Side-chain changes in a minibinder against an ABC transporter ATP-binding protein

The binder covered a surface built mostly from loops, with parts of helices and strands, on an ABC transporter ATP-binding protein from Pseudomonadota. Aromatic and aliphatic side chains lay there among charged residues and exposed backbone. All structures and outcomes described here were computed, and none was tested in the laboratory.

Target sequence: MHALGPVDLTLNQGEFFSIVGPSGCGKSTLLDLLAGLSKPSSGSVEFEGRAVDGVPDGIGVVFQEDATFPWLTVRENIAFGLRWNGVDGAEVQRRVDYAIGFMGLRDFAKAYPSQLSGGMRQRVCIARTLVTRPRLILLDEPFGALDQQTRLLMGDELLRLWRETSATVLLITHALVEAAMLSDRVGVMSARPGMFIDFVETGWERERDSRVVSTPHFGEINARLWDKLRIESMKSMPAADAGMGAAGNSNPEARAHAAGHVRGSGN

Starting binder sequence: MEVKEFIKTLKNTLRQFMIYYKNSGKDEKAYRKPLREVIREVKGYVNQNNMKFNIEELVEPFPDKKEKKIVIEILEEQ

Computed backbone of the complex, before any changes:
Amino acid sequence: MHALGPVDLTLNQGEFFSIVGPSGCGKSTLLDLLAGLSKPSSGSVEFEGRAVDGVPDGIGVVFQEDATFPWLTVRENIAFGLRWNGVDGAEVQRRVDYAIGFMGLRDFAKAYPSQLSGGMRQRVCIARTLVTRPRLILLDEPFGALDQQTRLLMGDELLRLWRETSATVLLITHALVEAAMLSDRVGVMSARPGMFIDFVETGWERERDSRVVSTPHFGEINARLWDKLRIESMKSMPAADAGMGAAGNSNPEARAHAAGHVRGSGN
Amino acid sequence: MEVKEFIKTLKNTLRQFMIYYKNSGKDEKAYRKPLREVIREVKGYVNQNNMKFNIEELVEPFPDKKEKKIVIEILEEQ
Repeated sequence: MHALGPVDLTLNQGEFFSIVGPSGCGKSTLLDLLAGLSKPSSGSVEFEGRAVDGVPDGIGVVFQEDATFPWLTVRENIAFGLRWNGVDGAEVQRRVDYAIGFMGLRDFAKAYPSQLSGGMRQRVCIARTLVTRPRLILLDEPFGALDQQTRLLMGDELLRLWRETSATVLLITHALVEAAMLSDRVGVMSARPGMFIDFVETGWERERDSRVVSTPHFGEINARLWDKLRIESMKSMPAADAGMGAAGNSNPEARAHAAGHVRGSGN
Repeated sequence: MEVKEFIKTLKNTLRQFMIYYKNSGKDEKAYRKPLREVIREVKGYVNQNNMKFNIEELVEPFPDKKEKKIVIEILEEQ
């Protein structure tokens, strides 16, 4: 069985779009299709009105557990993607200087990654991608190894970056908080084979930050995402498919307060 | 740097290389020389730090069987 079913996805220019879904639903396969690392067997993927065919110009990717290159300085790390594209040395220096300044790394240009905090190393990885001037930035669970406080701060940095560069961003994440906080729109994928089963518009203003997580509206978005994702996550679990739900119908507290109670009680 | 973190870094380095190189439009033959340069840098770092790893760990995440073979060939050349 294929991990990814037929999908049709259009990314709007300048949009912050997130994908959530159960493990094994084909999110990484979709990322590979968008990056042009593989071809779809069915459906289509478009960026800026063009079908994605091969590695398109203007795509930058930050992979899950991406890391700095420890044998290179910060400056050399950031310049890495420009080694093979024919950009002359003066232009390389200009782009790298801009990216270093933009990411607040100016005092560390000659430092090695071992001299940096985890958050600073992540900013080096993002700057390394940005220096190639992508119009689409693909992020594959970029905050997975970070604690919650650091994730919120990195999310704020990512929002600032997105606003200032006007890039289109696709974020793949398991964290509903990240998806609901960061995104203009969230795509919810079904269990394997993965297909989009909902698209949730958040309604946030472009100028936003992590403080939105304390609002009632955030709660509404998060509940809607979880209601859909819970069902699909249960399908990917053997016990969830065995009719375990029948026992749940006999629990008045579960009915009255449904963890999916959100499902019918207050939504 | 711990060996597990280094392996992840190397895997991501090679995937990023593939994205940037394929984005340059160059053919497969031209691909090998830049890949050797990157692998030489990696081997220098590995030797400097007395690290151990095996080839199968390095190529596991590669999506393309032909690309895995090329990486293995270059790793084994030296």

The 78-residue binder met this surface mainly with its first two helices. Helix 1 ran past target F63, E65, A67 and F69, while helix 2 lay against target P70, W71, F80 and W84. Every swap below was made in the binder, and each design was compared with the working design, the best one up to that point.

Design 1. The swap T9G removed a helix 1 threonine that rested on target A67. Computed binding was essentially unchanged, and the swap was not kept. The glycine only grazed target D66 and A67, which suggested that the threonine had contributed little.

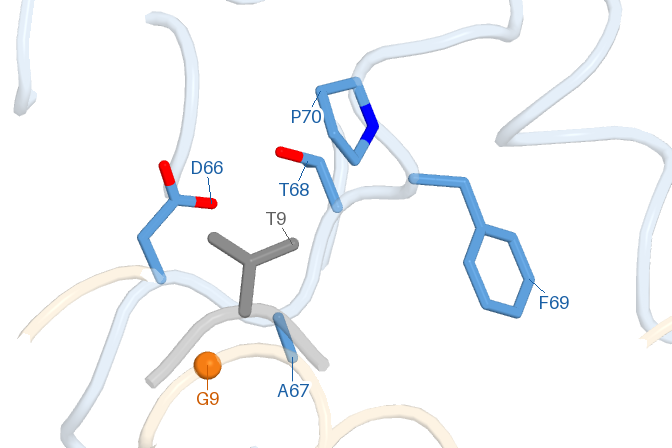
T9G beside target D66, A67 and P70, with the old side chain in gray, the new one in orange and target residues in blue. Dashes in these pictures mark polar contacts in a single prediction; the description keeps to bonds found in a majority of the models.

Design 2. Q16L and Y20K in helix 1 were combined with E41D and Y45Q in helix 2. Q16 had hydrogen-bonded to the backbone of target V61 and touched target F63, and Y20 had lain against target F80, G81 and T132. E41 had a hydrogen bond to target W71 and a salt bridge to target R83, while Y45 covered target P70 and W71. The design ranked far worse and was discarded. It could not be placed reliably on the target. Losing two aromatic rings along with polar bonds may have been too much, but no single swap could be blamed.

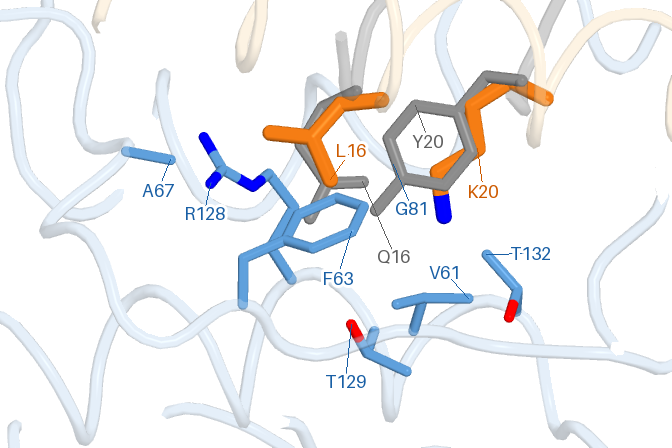
Y20K and Q16L with target V61, F63, G81 and T132.

Design 3. This design carried K8M, F17M, V38L and Y45N. K8 had formed a salt bridge with target E65, F17 had touched target W84, V38 had met target F80 and W84, and Y45 had met target P70 and W71. Computed binding went down, and the starting sequence remained the working design. The binder's position was uncertain, so the cause could only be guessed: a charge pair and two rings had been removed at once.

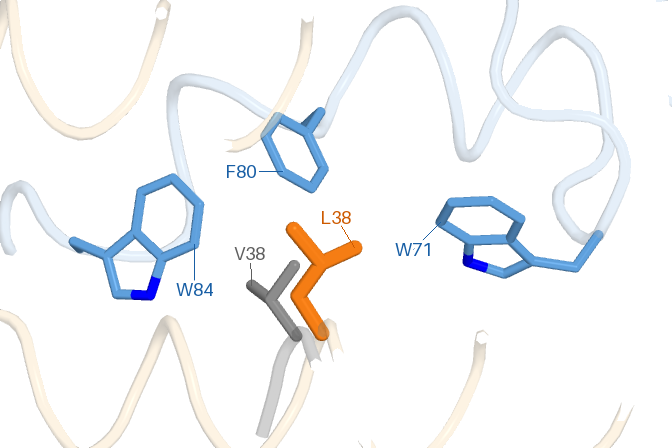
V38L, laid onto the earlier design's pose, with target W71, F80 and W84.

Design 4. Q16F put a ring in place of the glutamine that bonded to the backbone of target V61 and touched target F63. The design ranked about level and was not adopted. F16 reached target G81, and binder Y21 and E37 gained contact with target W84, but binder Y20 lost target F80 and G81. The two rings may have competed for the same space, so that gains and losses cancelled.

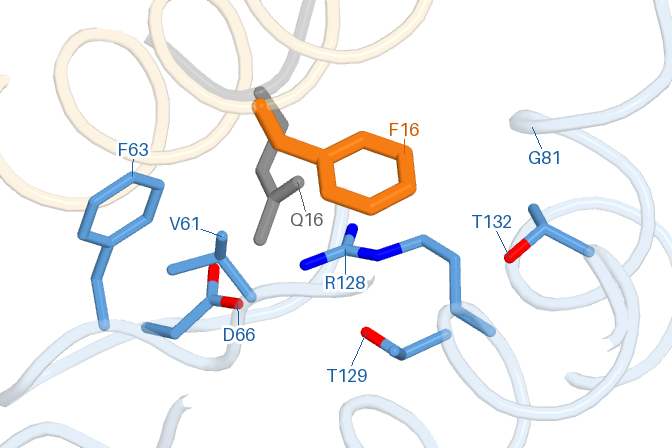
Q16F with target V61, F63, G81 and R128.

Design 5. T9D, R15F, Y20K and S24Y all fell in helix 1. T9 had touched target A67, and R15 had paired with target D32 while lying on target F63. Y20 had met target F80, G81 and T132, and S24 had only brushed target W84. By the model, this binder was far less likely to bind, and it was dropped. No dependable placement emerged. The lost salt bridge and a lysine in a largely nonpolar site were plausible causes, though neither was tested alone.

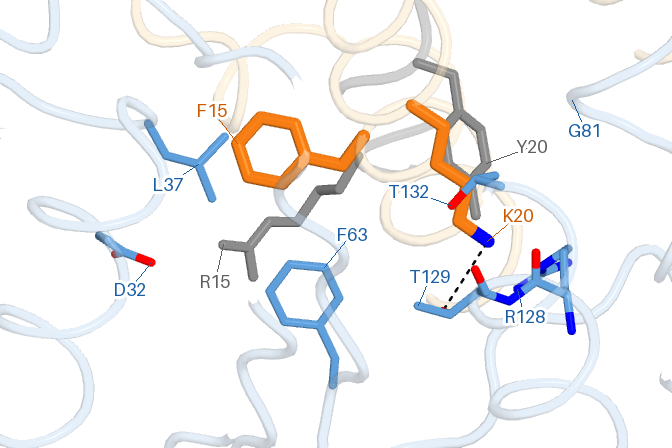
Y20K and R15F with target D32, F63, G81 and T132.

Design 6. The single swap I19K replaced a helix 1 isoleucine nestled against target L37, V61 and F63. It was predicted to impair binding severely, and I19 was retained. The model found no convincing arrangement for the complex. Burying a charge among these hydrophobic side chains would be costly, which probably explained the result.

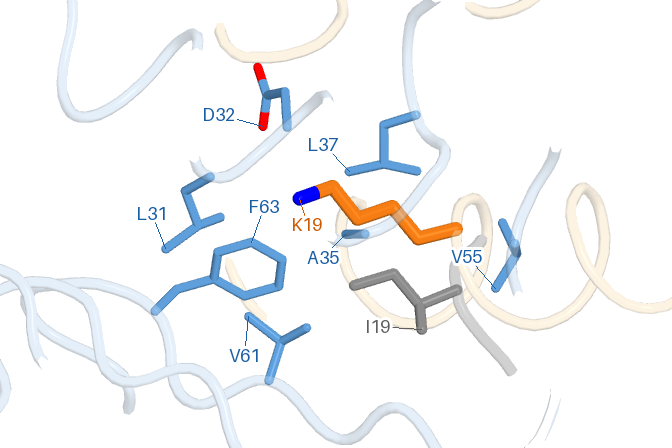
I19K, laid onto the earlier design's pose, with target L37, V61 and F63.

Design 7. T9I, K26A and V42M were made together. T9 had touched target A67, K26 in the loop after helix 1 had skimmed target W84, and V42 in helix 2 had rested on target W71. Computed binding went up, and this became the working design. I9 now reached target P70, M42 stayed on target W71, and A26 remained marginal. Binder Y21 also gained contact with target W84. Larger nonpolar side chains likely suited the proline and tryptophan, although the credit could not be divided among the swaps.

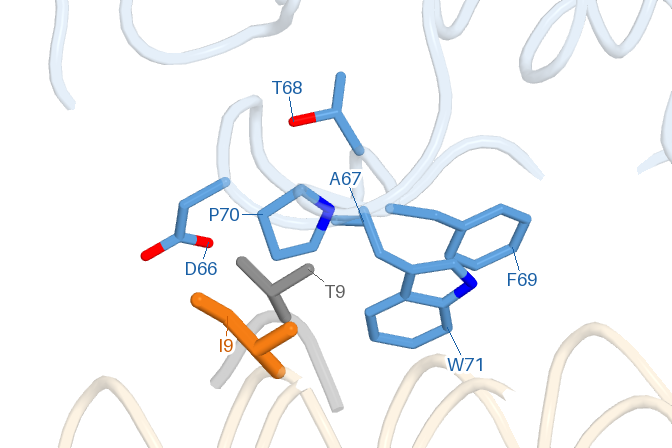
T9I with target A67, P70 and W71.

Design 8. K22R exchanged one long, positive side chain for another where helix 1 touched target V55. Predicted binding held steady, so the lysine stayed. The arginine made the same contact, probably because either residue could offer a hydrocarbon stem to the valine.

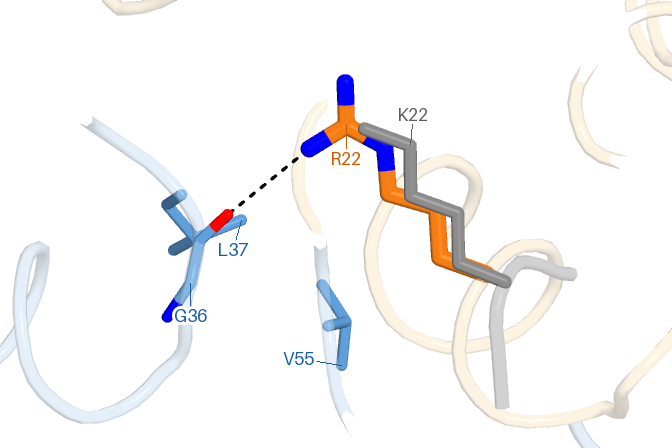
K22R with target L37 and V55.

Design 9. E41F replaced the glutamate that lay on target W71 and formed a salt bridge with target R83. The modelled interface deteriorated, and the swap was rejected. F41 touched target P70 and W71, but the binder shifted. Despite some new contacts along helix 1, binder I9 lost target P70, F17 lost target W84 and I19 lost target L37. The ring could not pair with the arginine, and its bulk may have displaced the binder.

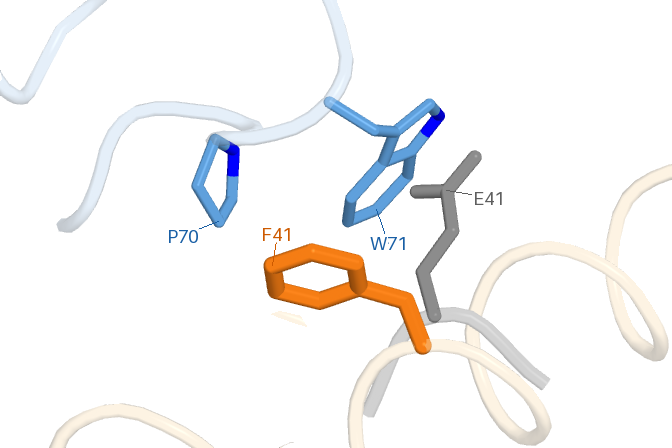
E41F with target P70 and W71, the old binder laid onto the new pose.

Design 10. N23S shortened a residue near the end of helix 1 that had hydrogen-bonded to the backbone of target I59. The design ranked better and took over as the working design. S23 made only glancing contact with the target stretch from V55 to I59, and binder Q16 gave up its bond to the backbone of target V61, bonding to target D66 instead. These contacts did not readily explain the gain, though a smaller residue may have let the helix settle more comfortably.

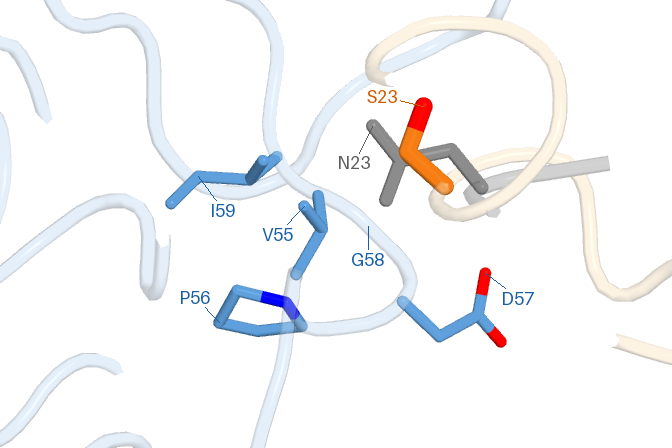
N23S beside the target stretch from V55 to I59.

Design 11. Q16K introduced a positive charge in place of the glutamine now bonded to target D66. Computed binding fell sharply, and the working design stood. K16 bonded to the backbone of target V61 and touched target F63, but it sat close to the positive target R128. Binder K8 lost its salt bridge to target E65, and binder Y20 lost a hydrogen bond to target T129. Repulsion from the arginine was a likely cause.

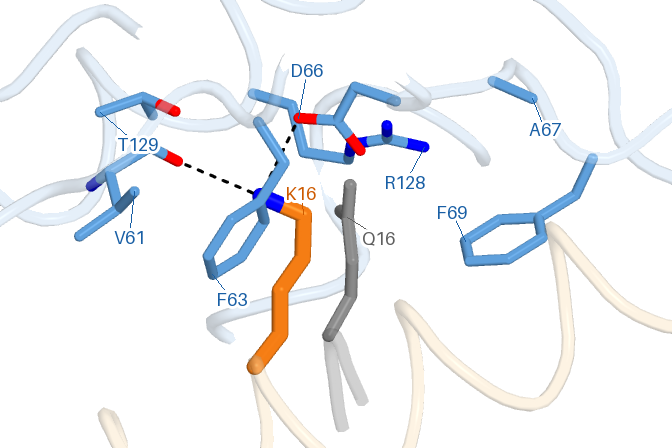
Q16K with target V61, F63, D66 and R128.

Design 12. S24G removed the side chain at the end of helix 1 that touched target N85. The swap was predicted to impair binding and was not carried forward. G24 had only a faint contact with target D57. Binder Q16 regained its bond to the backbone of target V61, while binder Y20 lost its bond to target T129. Besides giving up a contact, the flexible glycine may have loosened the helix end.

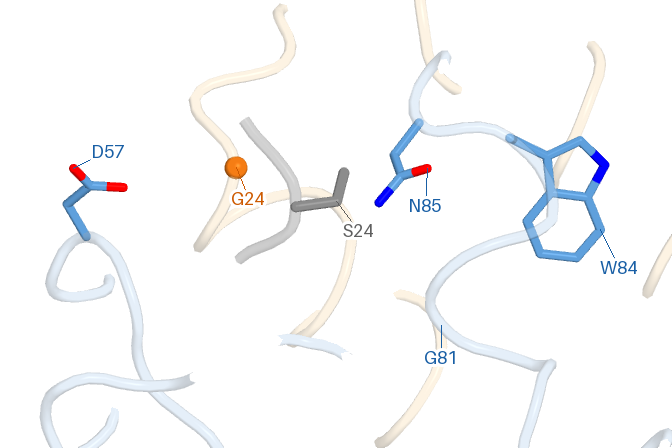
S24G with target D57, W84 and N85.

Design 13. This design combined Q16W, Y20S, P34I and E41D. Q16 had bonded to target D66, and Y20 had lain against target F80, G81, R128 and T132 while bonding to target T129. P34 had touched target W84, and E41 had engaged target W71 and R83. The modelled interface improved, and all four swaps entered the working design. W16 filled the space among target V61, F63, F69, F80, W84 and R128 and took over the hydrogen bond to target T129. S20 just brushed target W84, I34 met target F80 and W84, and D41 stayed on target W71 without the salt bridge. Shrinking residue 20 probably made room for the tryptophan, easing the competition suspected in design 4, but no swap was isolated.

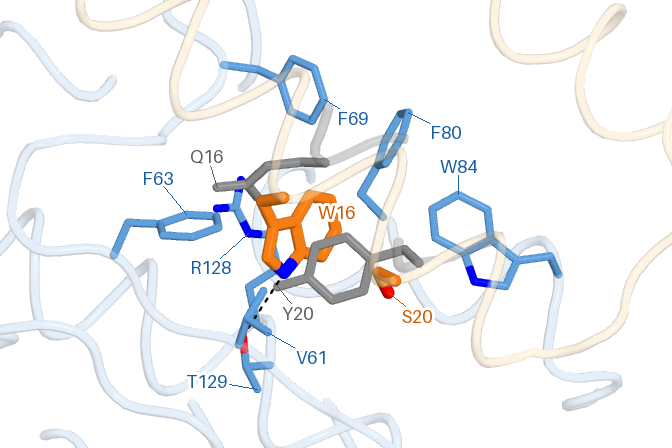
Q16W and Y20S with target F63, F69, F80, W84, R128 and T129.

Design 14. W16E, S23V and D41N came next. W16 had occupied the aromatic pocket, S23 had by now formed hydrogen bonds with the backbone of target G58 and I59, and D41 had touched target W71. The design ranked far worse and was set aside. E16 formed a salt bridge with target R128 but kept only target F63 among its aromatic neighbors. V23 touched target I59 without hydrogen bonding, and N41 remained on target W71. The new charge pair apparently could not make up for an emptied pocket and the lost backbone bonds.

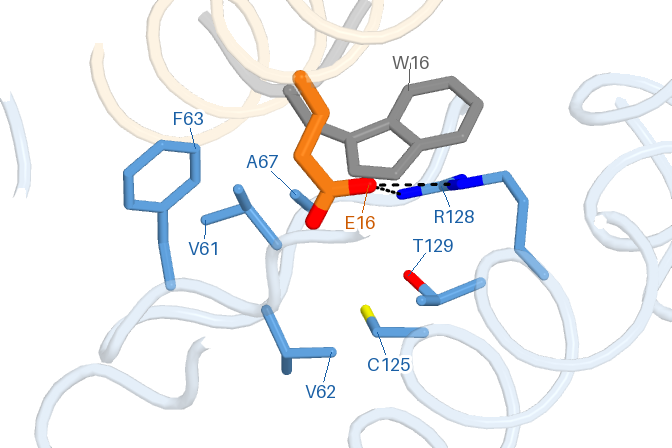
W16E with target V61, F63, R128 and T129.

Design 15. F6L, I9M and S23N altered both ends of helix 1. F6 had lain on target P70 and W71, I9 on target D66 and P70, and S23 had bonded to the backbone of target G58 and I59. The model judged the result less likely to bind, and none of the swaps was kept. L6 scarcely reached target P70, whereas M9 added target T68. N23 kept the bond to target I59 only, and binder W16 lost its bond to target T129. The missing ring at position 6 may have mattered, as may the return to asparagine, which had ranked below serine in design 10.

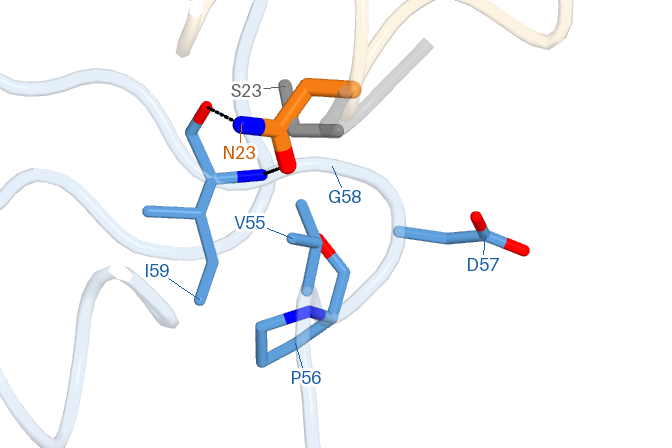
S23N with target P56, G58 and I59.

Design 16. The swaps were T13S, S20M and L58I. T13 had bonded to the backbone of target A67 and T68 and touched target F69, S20 had lain at the edge of target W84, and L58 in helix 3 had no consistent target contact. Computed binding went down, leaving the working design in place. S13 preserved the hydrogen bonds but fitted less closely against target T68. M20 reached target G60 and T132, binder W16 lost target W84, and I58 stayed out of the interface. The lost methyl group or renewed crowding beside the tryptophan could have been responsible.

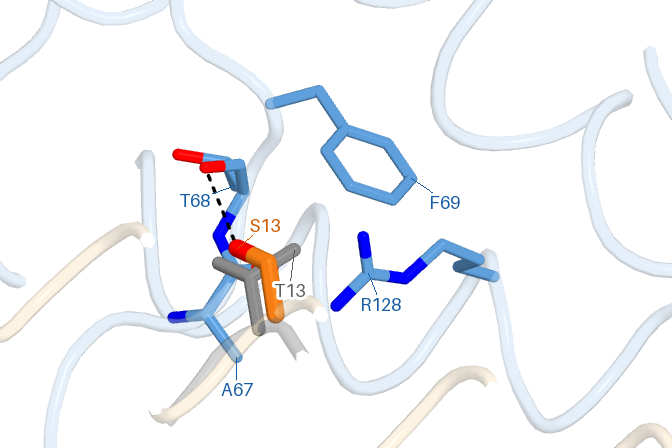
T13S with target A67, T68 and F69.

Design 17. M18A in helix 1 and D27S in the following loop changed residues without regular target contacts, while Y45F removed the hydroxyl from the ring on target P70 and W71. Together they were predicted to improve binding and were kept. F45 held the same contacts, and A18 and S27 remained clear of the target. Binder S20 gained a hydrogen bond to target W84, while binder W16 traded target W84 and T129 for target G81. Phenylalanine may have suited the nonpolar patch, but the contacts gave no clear explanation.

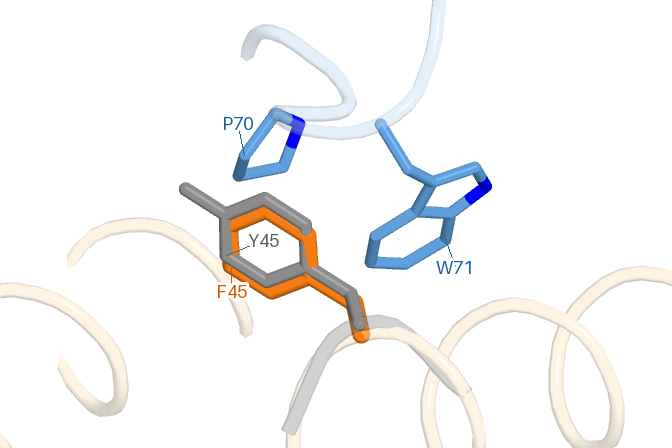
Y45F with target P70 and W71.

Design 17 was the best overall, ranking far better than the start with a confidently predicted interface. It carried T9I, Q16W, M18A, Y20S, N23S, K26A, D27S, P34I, E41D, V42M and Y45F.

Final binder sequence: MEVKEFIKILKNTLRWFAISYKSSGASEKAYRKILREVIRDMKGFVNQNNMKFNIEELVEPFPDKKEKKIVIEILEEQ

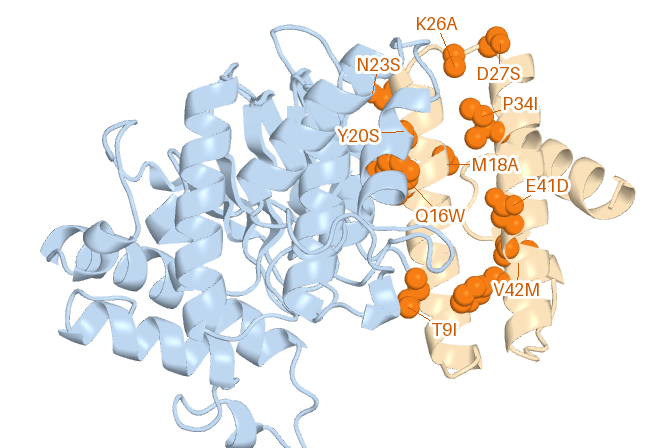
The final complex, with the target in pale blue, the binder in pale orange and side chains that differ from the start as orange spheres.

For this target, the predictions favored a hydrophobic core centered on helix 1. Binder position 19 needed a nonpolar side chain against target L37 and V61. Position 16 did best as tryptophan among target F63, F69, F80 and R128, accompanied by a small residue at 20. Binder F6, I9, M42 and F45 covered the patch around target P70 and W71, while F17, I34 and V38 gathered around target F80 and W84. Most of these preferences came from grouped swaps or retained contacts, so their individual weights remained uncertain.

Around that core, the best modelled interface kept binder T13 bonded to the backbone of target A67 and T68, serines at 23 and 24, and salt bridges from binder K8, R15 and E37 to target E65, D32 and R83, respectively. Position 22 accepted lysine or arginine. The predictions argued against lysine at 16 or 19, phenylalanine at 41 and glycine at 24, and, less directly, against glutamate at 16, lysine at 20 and small polar residues in place of the ring at 45.